# A minibinder against a bacterial anti-sigma factor antagonist

A lysine projects from one helix of this bacterial anti-sigma factor antagonist, its long arm and charged tip lying beside a patch of valines and leucines. Here a 93-residue minibinder is altered step by step against that surface. The structures and all effects on binding are a computational model's estimates, and none has been measured.

The target sequence is: MMFSKTVEGDAIRIEISGQLDSMTAPELRPSFEALLQENPKRIVLDLSGLRLIDSSGVGAIVSLFKQVRAAGGAFEVVGVQGQPRSIFQVLRLDRVFNIA

The starting binder is: SSSSLSPKEILEKAKRLLRKAVESLENGDEEAEEDFEDLEEFLEKNNLDYIIRLIREYKESVKKGKRISGKEFLENIEDIMDVQYIEEVEEQQ

Modelled complex:
């Protein structure tokens, strides 16, 4: 699992690739906590490199989404494909995240 | 009991049933299967059936000896229910 953060204008772009599951999701928590302390105005979460996700991974993303939105920030998910796309569709998160 | 629960009351009852079922499974209680049946029945009747897939994956994970903590699972699934509830309320306005 690879994580990167880039400031792009008024947005912070977060890239996650590989596998996001109960074994790897805890690796994101310090980074997500630090991100939330910045009170970001807009997050673009790029999942184009994500190959596998389970409910732990979904939970980590949903938790971040909730906290960014509760603080008034915007949150977008882009590039989701393959197994992660199927999981988001089953959980009706495609509507929450506006995924085509 | 109430047969006409508000959307918020439905969400909170679903969370209570979920917590009860996860606790009984984690403790090895013999009523665990009944608790999951009660939970799944309530979810089905209240248009929360999309959650049942996550519940069955969790039960299978515990059965195989690979698992997340029950508390972590609860936090994750309750967050999913929260965002779905918010989205559905907004669509009905």
């Amino acid at each position: 699992m690879m994580f990167s953060k880039t400031v792009e204008g008024d947005a912070i772009r977060i890239e996650i690739s590989g596998q996001l599951d109960s074994m790897t999701a805890p690796e994101l928590r310090p980074s997500f906590e630090a991100l939330l302390q910045e009170n970001p105005k807009r997050i673009v979460l790029d999942l184009s490199g994500l190959r596998l996700i389970d409910s732990s991974g979904v939970g980590a993303i949903v938790s971040l989404f909730k906290q960014v939105r509760a603080a008034g920030g915007a949150f977008e998910v882009v590039g989701v494909q393959g197994q992660p796309r199927s999981i988001f569709q089953v959980l009706r998160l495609d509507r929450v995240f506006n995924i085509a | 009991s109430s047969s006409s629960l508000s959307p918020k009351e439905i969400l909170e009852k679903a969370k209570r049933l979920l917590r009860k079922a996860v606790e009984s499974l984690e403790n090895g209680d013999e009523e665990a299967e009944e608790d999951f049946e009660d939970l799944e029945e309530f979810l089905e009747k209240n248009n929360l059936d999309y959650i049942i897939r996550l519940i069955r994956e969790y039960k299978e994970s515990v059965k195989k000896g690979k698992r997340i903590s029950g508390k972590e699972f609860l936090e994750n699934i309750e967050d999913i229910m929260d965002v779905q509830y918010i989205e559905e309320v907004e669509e009905q306005q």

Helix 4 of the binder lies across the target's Val58, Val62, Phe65 and that lysine, Lys66, while helix 3 meets the target's Leu91 and Arg92. Each step mutates the working design, the best binder so far. Mutated residues always belong to the binder, and their contact partners to the target.

## Helices 3 and 4 and the loop between them

The first step combines Asn76Leu and Asp82Tyr. Asn76 rests against the target's Gly59, and Asp82 forms a salt bridge with Lys66. Our model suggests that the pair has little effect on recognition, so the starting binder stays. Leu76 reaches Ser55 and Val58, and Tyr82 leans on Lys66 without pairing charges. Binder Glu72 also loses a salt bridge to target Arg29. New nonpolar contact may offset the lost charge pairs.

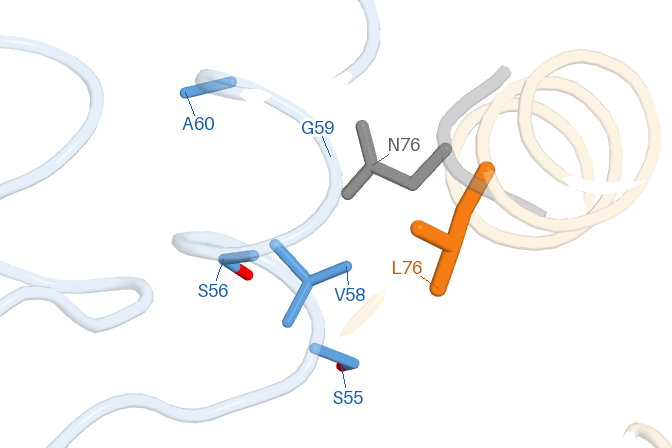
Asn76Leu near Ser55, Val58 and Gly59, with the old side chain gray, the new one orange and target residues blue. The close-ups each come from a single predicted structure, whose polar contacts are dashed; the discussion ignores those that don't recur across predictions.

Next come Arg53Trp and Gln84Asn. Arg53 only grazes the target's Val90, while Gln84 hydrogen bonds to the backbone of Leu91 and touches Arg92. Predicted affinity goes up sharply, and this variant becomes the working design. Trp53 spreads over the target's Ile87, Val90 and Leu91, and the shorter Asn84 keeps the backbone bond. An aromatic ring plausibly suits that nonpolar patch better than a charged arginine, although the gain cannot be assigned to either mutation alone.

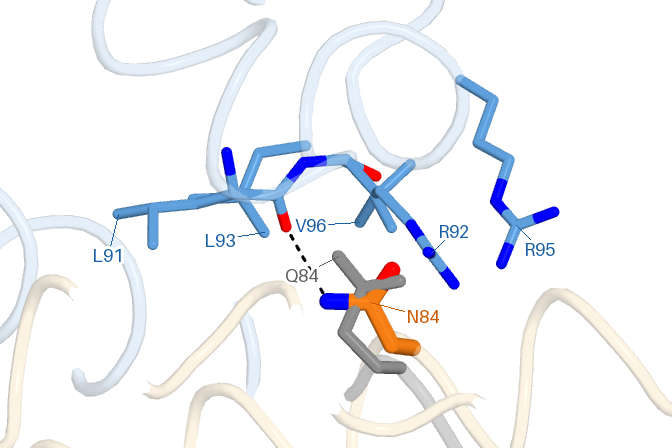
Gln84Asn beside the target's Leu91, Arg92 and Leu93.

Arg67Glu and Glu72Lys reverse two charges. Arg67, in a loop, hydrogen bonds to the target's Ser22, and Glu72 now has no lasting partner. With both introduced, the predicted verdict is essentially no change, and neither is kept. Neither new side chain settles against the target, so the Ser22 bond appears dispensable.

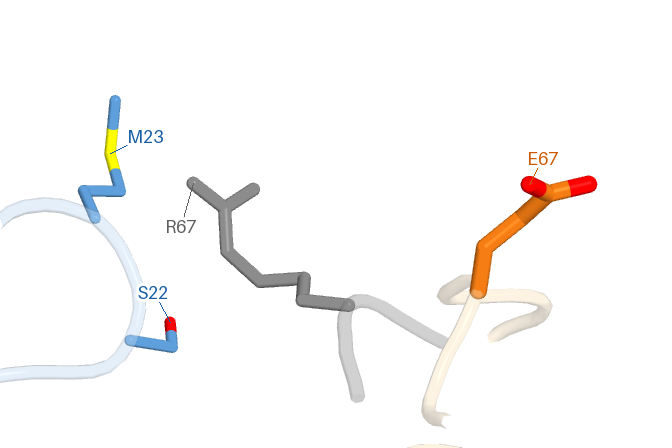
Arg67Glu near the target's Ser22 and Met23.

Val83Ile and Glu87Gln both lie on helix 4. Val83 nestles among the target's Val62, Phe65, Lys66 and Val96, and Glu87 lies along Arg95 and Val96. Grafting them onto the working design leaves its modelled grip about the same, and they are set aside. Ile83 trades Val96 for Leu93, while Gln87 keeps the glutamate's neighbours. The pocket seems to accept an extra carbon, and position 87 seems not to need its charge.

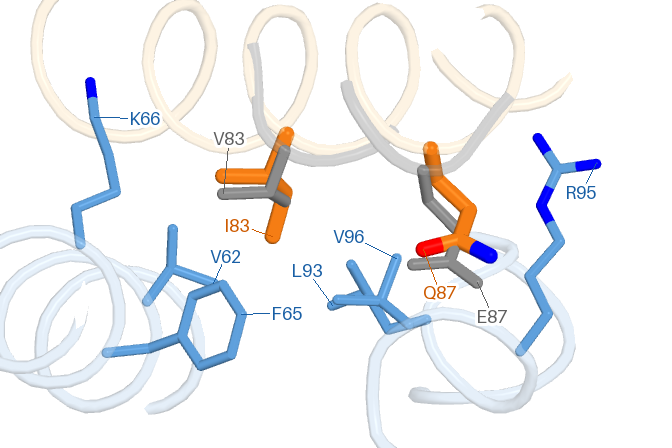
Val83Ile and Glu87Gln against the target's Val62, Phe65, Lys66, Leu93, Arg95 and Val96.

On helix 3, Leu48Arg changes a residue with no stable target contact, and Trp53Phe shrinks the ring covering the target's Ile87, Val90 and Leu91. The computed call is a tie, so Leu48 and Trp53 remain. Arg48 finds no partner, and Phe53 touches only Val90. A smaller aromatic ring apparently suffices, which suggests that the tryptophan's full reach is not essential.

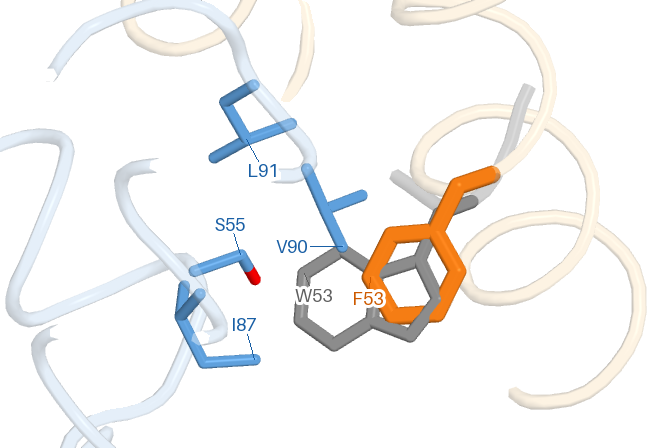
Trp53Phe beside the target's Ile87, Val90 and Leu91.

## The Lys66 flank and the Leu91 backbone

Glu57Tyr and Asp79Tyr replace two acids. Glu57 hydrogen bonds to the target's Ser55, and Asp79 lies against Lys66 in a salt bridge. Relative to the working design, the pair is predicted to disfavor complex formation strongly, and it is dropped. Tyr57 bonds to the target's Asp54 instead, and Tyr79 presses on Val62 and Lys66. Binder Asp82 also loses its salt bridge, and Ile80 and Val83 slip from Val58 and Val62 respectively. Bulky rings may disturb the seating of helix 4.

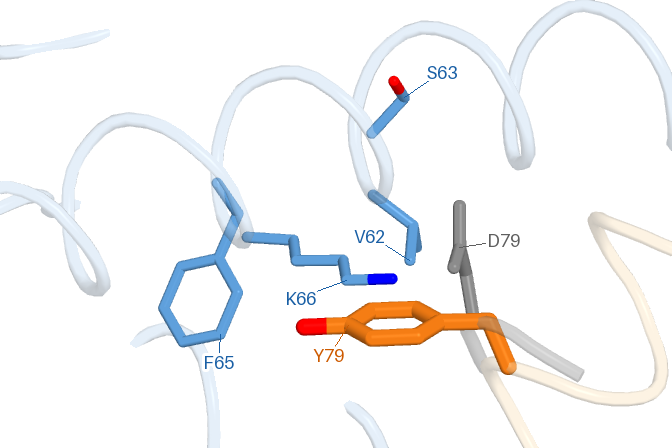
Asp79Tyr beside the target's Val62, Ser63 and Lys66.

Asn47Asp and Asn84Tyr follow. The backbone of Asn47 hydrogen bonds to the target's Arg92, and Asn84 bonds to the backbone of Leu91. Our model suggests that these mutations hinder recognition, so both asparagines stay. Asp47 adds a salt bridge with Arg92, but Tyr84 merely rests against that arginine, and binder Glu87 and Glu91 lose touch with target Arg95. The added charge pair probably cannot repay the lost backbone bond and the looser edge.

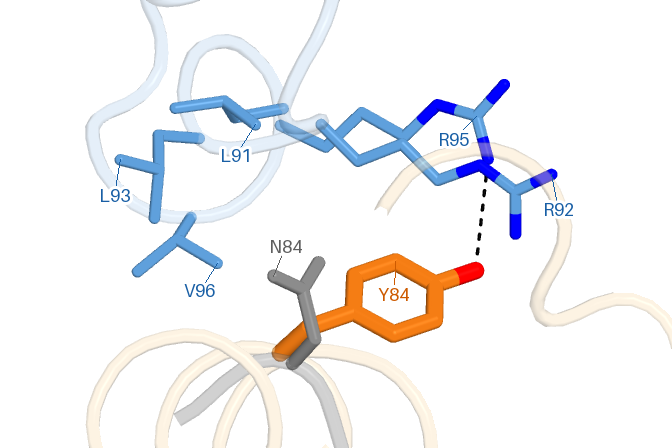
Asn84Tyr beside the target's Leu91, Arg92 and Arg95.

Asp82Leu and Asn84Leu alter the residues that form a salt bridge with the target's Lys66 and a hydrogen bond with its Leu91 backbone. Predicted affinity goes down steeply, and the variant is discarded. Leu82 hardly reaches the lysine, Leu84 sits against Arg92 and Leu93, and the same Arg95 contacts disappear. Leucine matches asparagine roughly in shape but cannot hydrogen bond through its side chain, so it may leave the target's backbone unsatisfied.

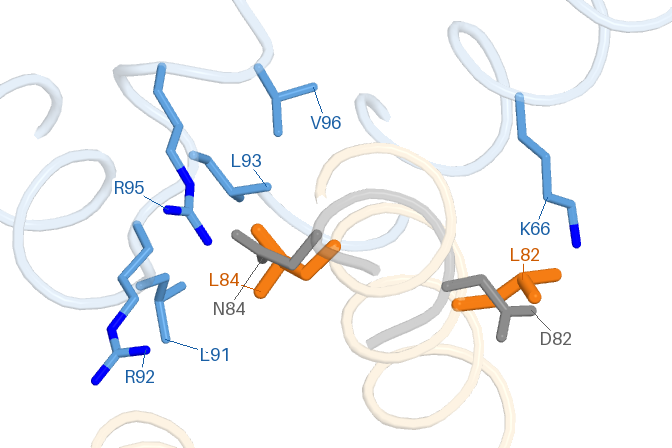
Asn84Leu and Asp82Leu with the target's Lys66, Leu91, Arg92 and Leu93.

The next step pairs Ile80Leu with Asp82Asn. Ile80 fits against the target's Val58 and Val62, and Asp82 pairs with Lys66. If both are introduced, the expected result is severe impairment, so neither is adopted. Leu80 turns toward Leu91 and Leu93, Asn82 loses contact, and binder Asn76 leaves Gly59. Leucine branches farther from the backbone than isoleucine and may shift the helix, compounding the loss of the charge pair.

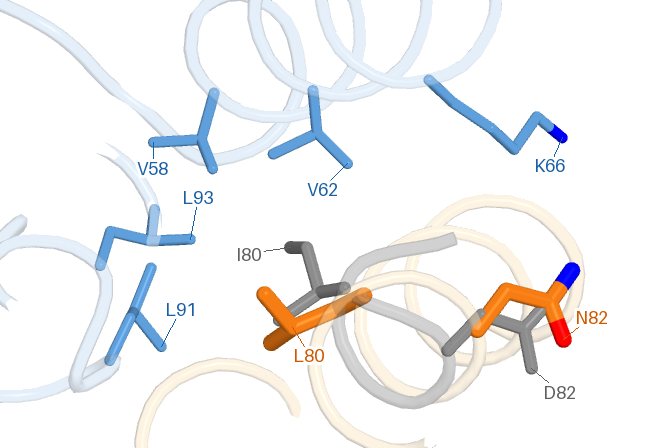
Ile80Leu and Asp82Asn with the target's Val58, Val62, Lys66, Leu91 and Leu93.

## Helix 3, from Ser55 to Arg92

Leu54Arg replaces a residue touching the target's Ser55 and Leu91, and Glu72Ala trims one with no regular partner. Grafting these onto the working design loosens its predicted grip, and they are rejected. Arg54 hydrogen bonds to Ser55 but leaves Leu91, while binder Trp53, Glu57 and Ile80 all give up contacts. Since position 72 earlier tolerated a lysine, the likelier cause is the large, charged arginine beside a nonpolar patch.

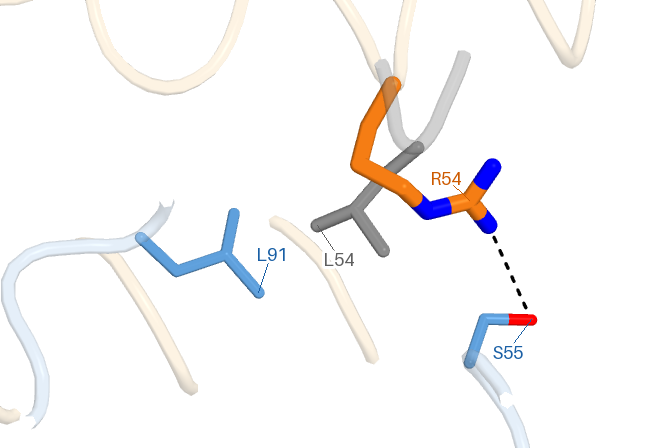
Leu54Arg beside the target's Ser55 and Leu91.

Glu57Arg and Glu88Phe alter a hydrogen bond partner of the target's Ser55 and a salt bridge partner of its Arg95. The computed call is a loss, and both glutamates stay. Neither new residue holds a contact, even though the target's acidic Asp54 lies near Arg57. Giving up these polar links with nothing in return is a plausible explanation.

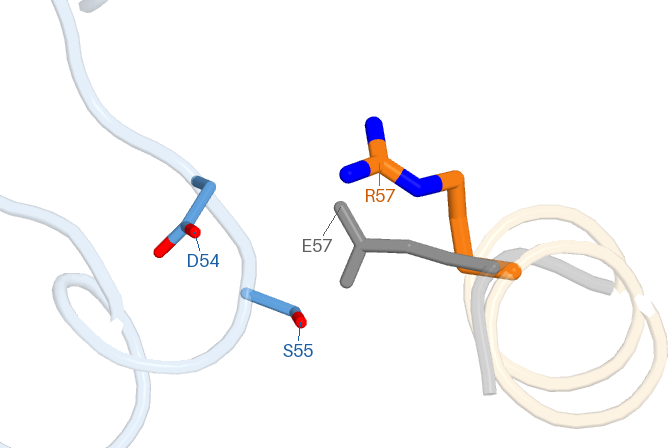
Glu57Arg near the target's Asp54 and Ser55.

Tyr50Trp enlarges the ring lying on the target's Leu91 and Arg92, while Glu87Asn shortens the side chain along Arg95 and Val96. Relative to the working design, the pair is expected to disfavor complex formation and is not retained. Trp50 keeps the tyrosine's partners, but Asn87 reaches only Val96. Because glutamine was tolerated at 87, lost length seems more relevant than lost charge, though the larger ring may also fit less well.

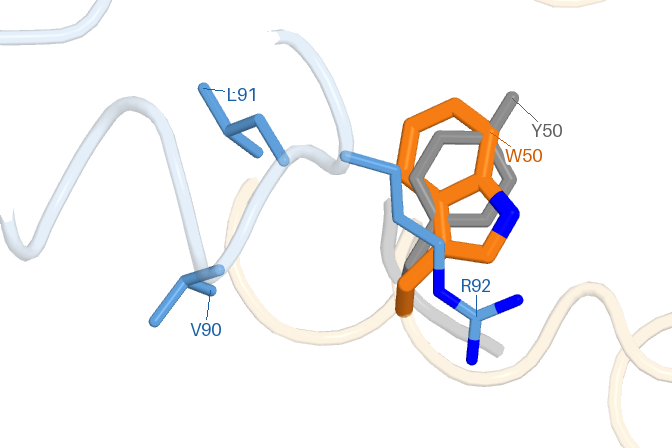
Tyr50Trp beside the target's Val90, Leu91 and Arg92.

Tyr50Asp changes the same ring over Leu91 and Arg92, and Asp82Glu lengthens the acid paired with the target's Lys66. Our model suggests that recognition is greatly hindered, and the working design stands. Glu82 preserves the salt bridge, whereas Asp50 touches Arg92 without forming one and abandons Leu91. Uncovering that leucine is the most visible change and probably accounts for part of the loss.

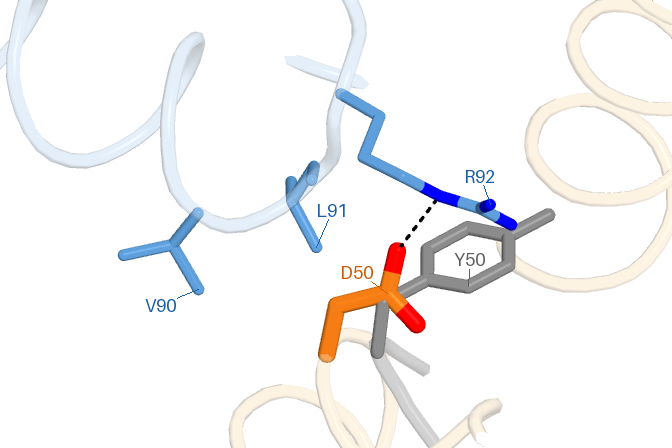
Tyr50Asp beside the target's Leu91 and Arg92.

## The Lys66 and Arg95 sides of helix 4

Glu57Gln and Asp79Glu are conservative changes to the residues that engage the target's Ser55 and Lys66, respectively. Predicted affinity goes down, so neither is carried forward. Glu79 keeps the salt bridge and additionally touches Ser63, but Gln57 lets go of the target. The missing Ser55 bond, also absent with tyrosine and arginine at 57, may be responsible.

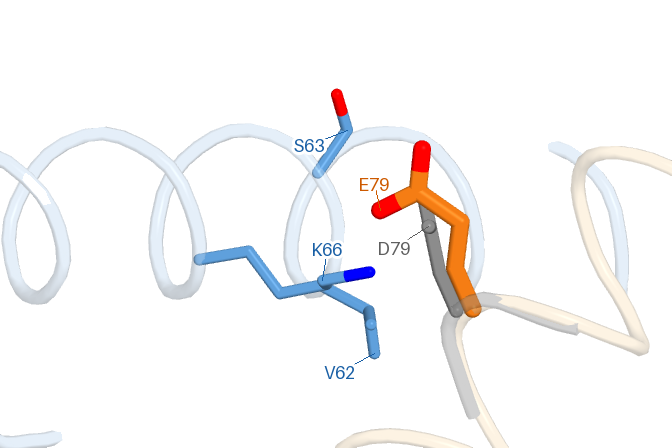
Asp79Glu beside the target's Ser63 and Lys66.

Leu54Pro alters the residue against the target's Ser55 and Leu91, and Glu87Tyr the one along Arg95 and Val96. If both are introduced, the predicted verdict is improvement, and this variant becomes the working design. Pro54 retains only Leu91. Tyr87 keeps the glutamate's partners, although binder Glu91 loses its salt bridge to Arg95. A broad ring may cover the arginine and valine more effectively, and compact proline may suit the space by Leu91, but their contributions cannot be separated.

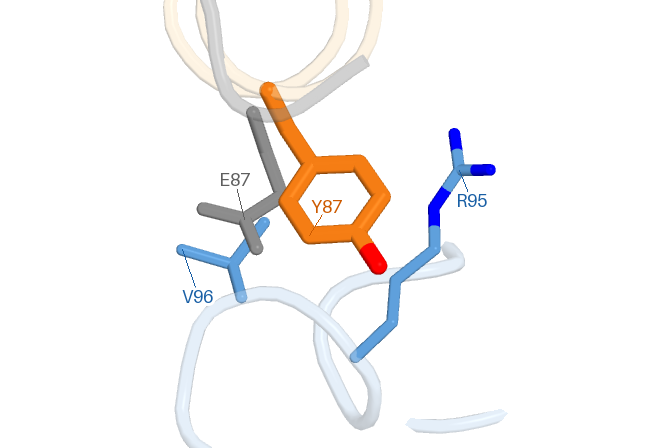
Glu87Tyr against the target's Arg95 and Val96.

Tyr50Leu and Asp82Trp revisit the ring on the target's Leu91 and Arg92 and the acid paired with Lys66. Grafting them onto the new working design greatly loosens its modelled grip, so they are dropped. Leu50 retains both partners. Trp82 lies against Lys66 without a salt bridge, while binder Asp79 and Val83 no longer nestle against the lysine and Ile80 leaves Val62. Tryptophan may crowd this flank more than tyrosine did in the first step, and leucine may cover less surface at 50.

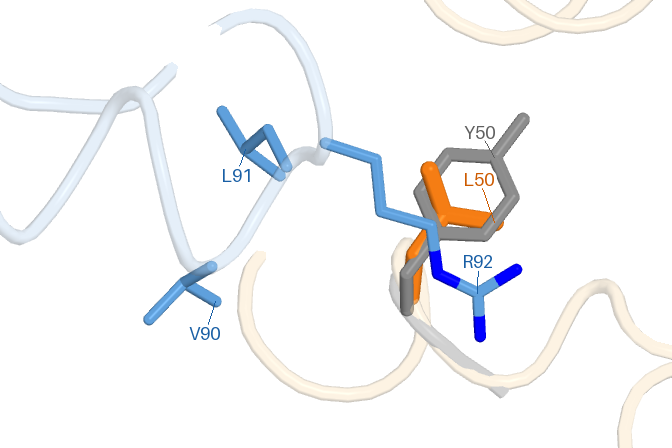
Tyr50Leu beside the target's Leu91 and Arg92.

Asp79Tyr and Asp82Glu together change both acids that pair with the target's Lys66. The computed call is a large loss, and the aspartates remain. Tyr79 spreads across Val62, Phe65 and Lys66, but Glu82 loses its hold and binder Val83 parts from the lysine. As in the earlier variant containing Tyr79, both salt bridges vanish, suggesting that the ring interferes with charge pairing next door.

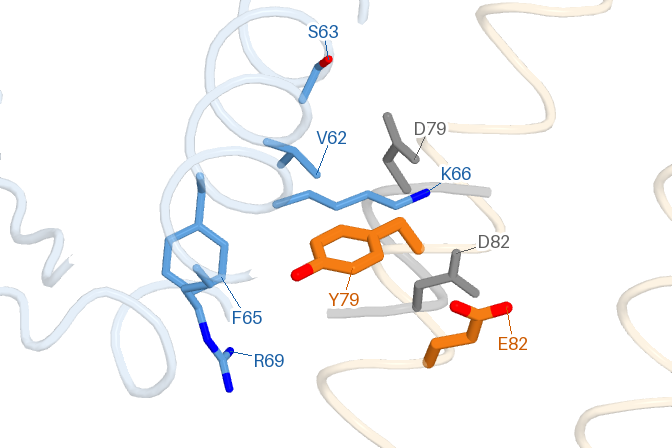
Asp79Tyr and Asp82Glu with the target's Val62, Phe65, Lys66 and Arg69.

Asp79Asn removes the charge from a salt bridge partner of the target's Lys66, and Tyr87Asp puts an acid in place of the ring on Arg95 and Val96. Relative to the working design, the pair is predicted to disfavor complex formation and is not kept. Asn79 hydrogen bonds to the lysine. Asp87 gains a salt bridge with Arg95, but binder Asn84 and Glu88 lose their links to it. Weaker pairing at Lys66 and reduced cover over Arg95 probably both contribute.

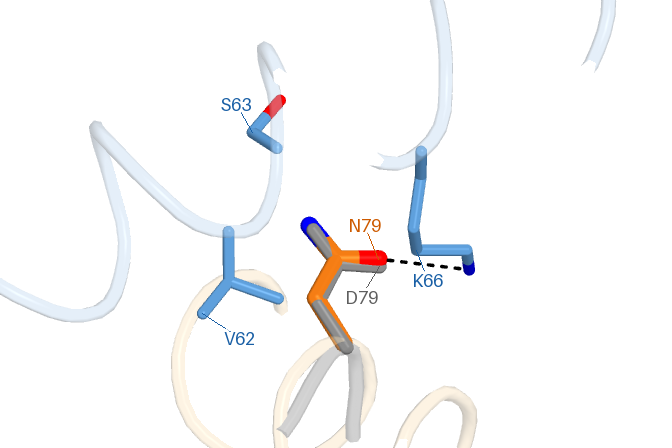
Asp79Asn beside the target's Val62, Ser63 and Lys66.

## What the target asks of a binder

The best design carries Arg53Trp, Leu54Pro, Gln84Asn and Glu87Tyr. It is predicted to bind far better than the starting binder, and its interface is modelled with confidence.

The final sequence is: SSSSLSPKEILEKAKRLLRKAVESLENGDEEAEEDFEDLEEFLEKNNLDYIIWPIREYKESVKKGKRISGKEFLENIEDIMDVNYIYEVEEQQ

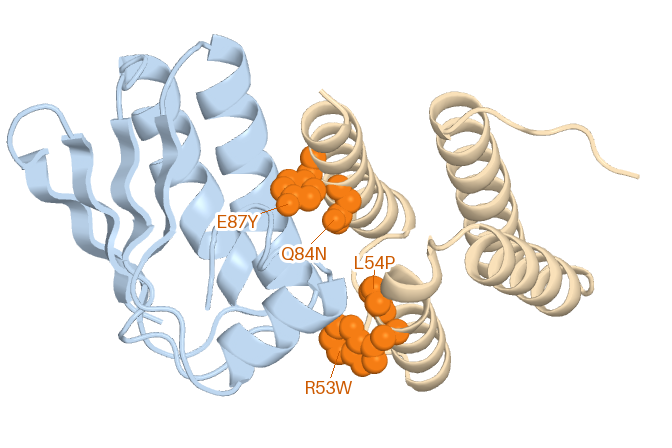
The final complex, with the target pale blue, the binder pale orange and side chains that differ from the start as orange spheres.

Because mutations came in pairs, preferences at single positions are inferences. The predictions favor a branched nonpolar core, with binder Ile80 on the target's Val58 and Val62, and valine or isoleucine at 83 against Val62 and Phe65. Over the target's Leu91 and its neighbours, they favor tyrosine at 50, an aromatic ring at 53 and a nonpolar residue such as proline at 54.

Around this core, the predictions favor binder Asp79 and Asp82 flanking the target's Lys66, Asn84 bonded to the Leu91 backbone and Glu57 bonded to Ser55. Binder Tyr87 and Glu88 engage the target's Arg95, the first by covering it and the second by pairing with its charge. Binder positions 48, 67 and 72 appear permissive.

The changes to avoid, on these predictions, are a bulky ring at 79, leucine at 80, arginine at 54, short polar side chains at 50 or 87, and any replacement that gives up the hydrogen bond at 57 or 84.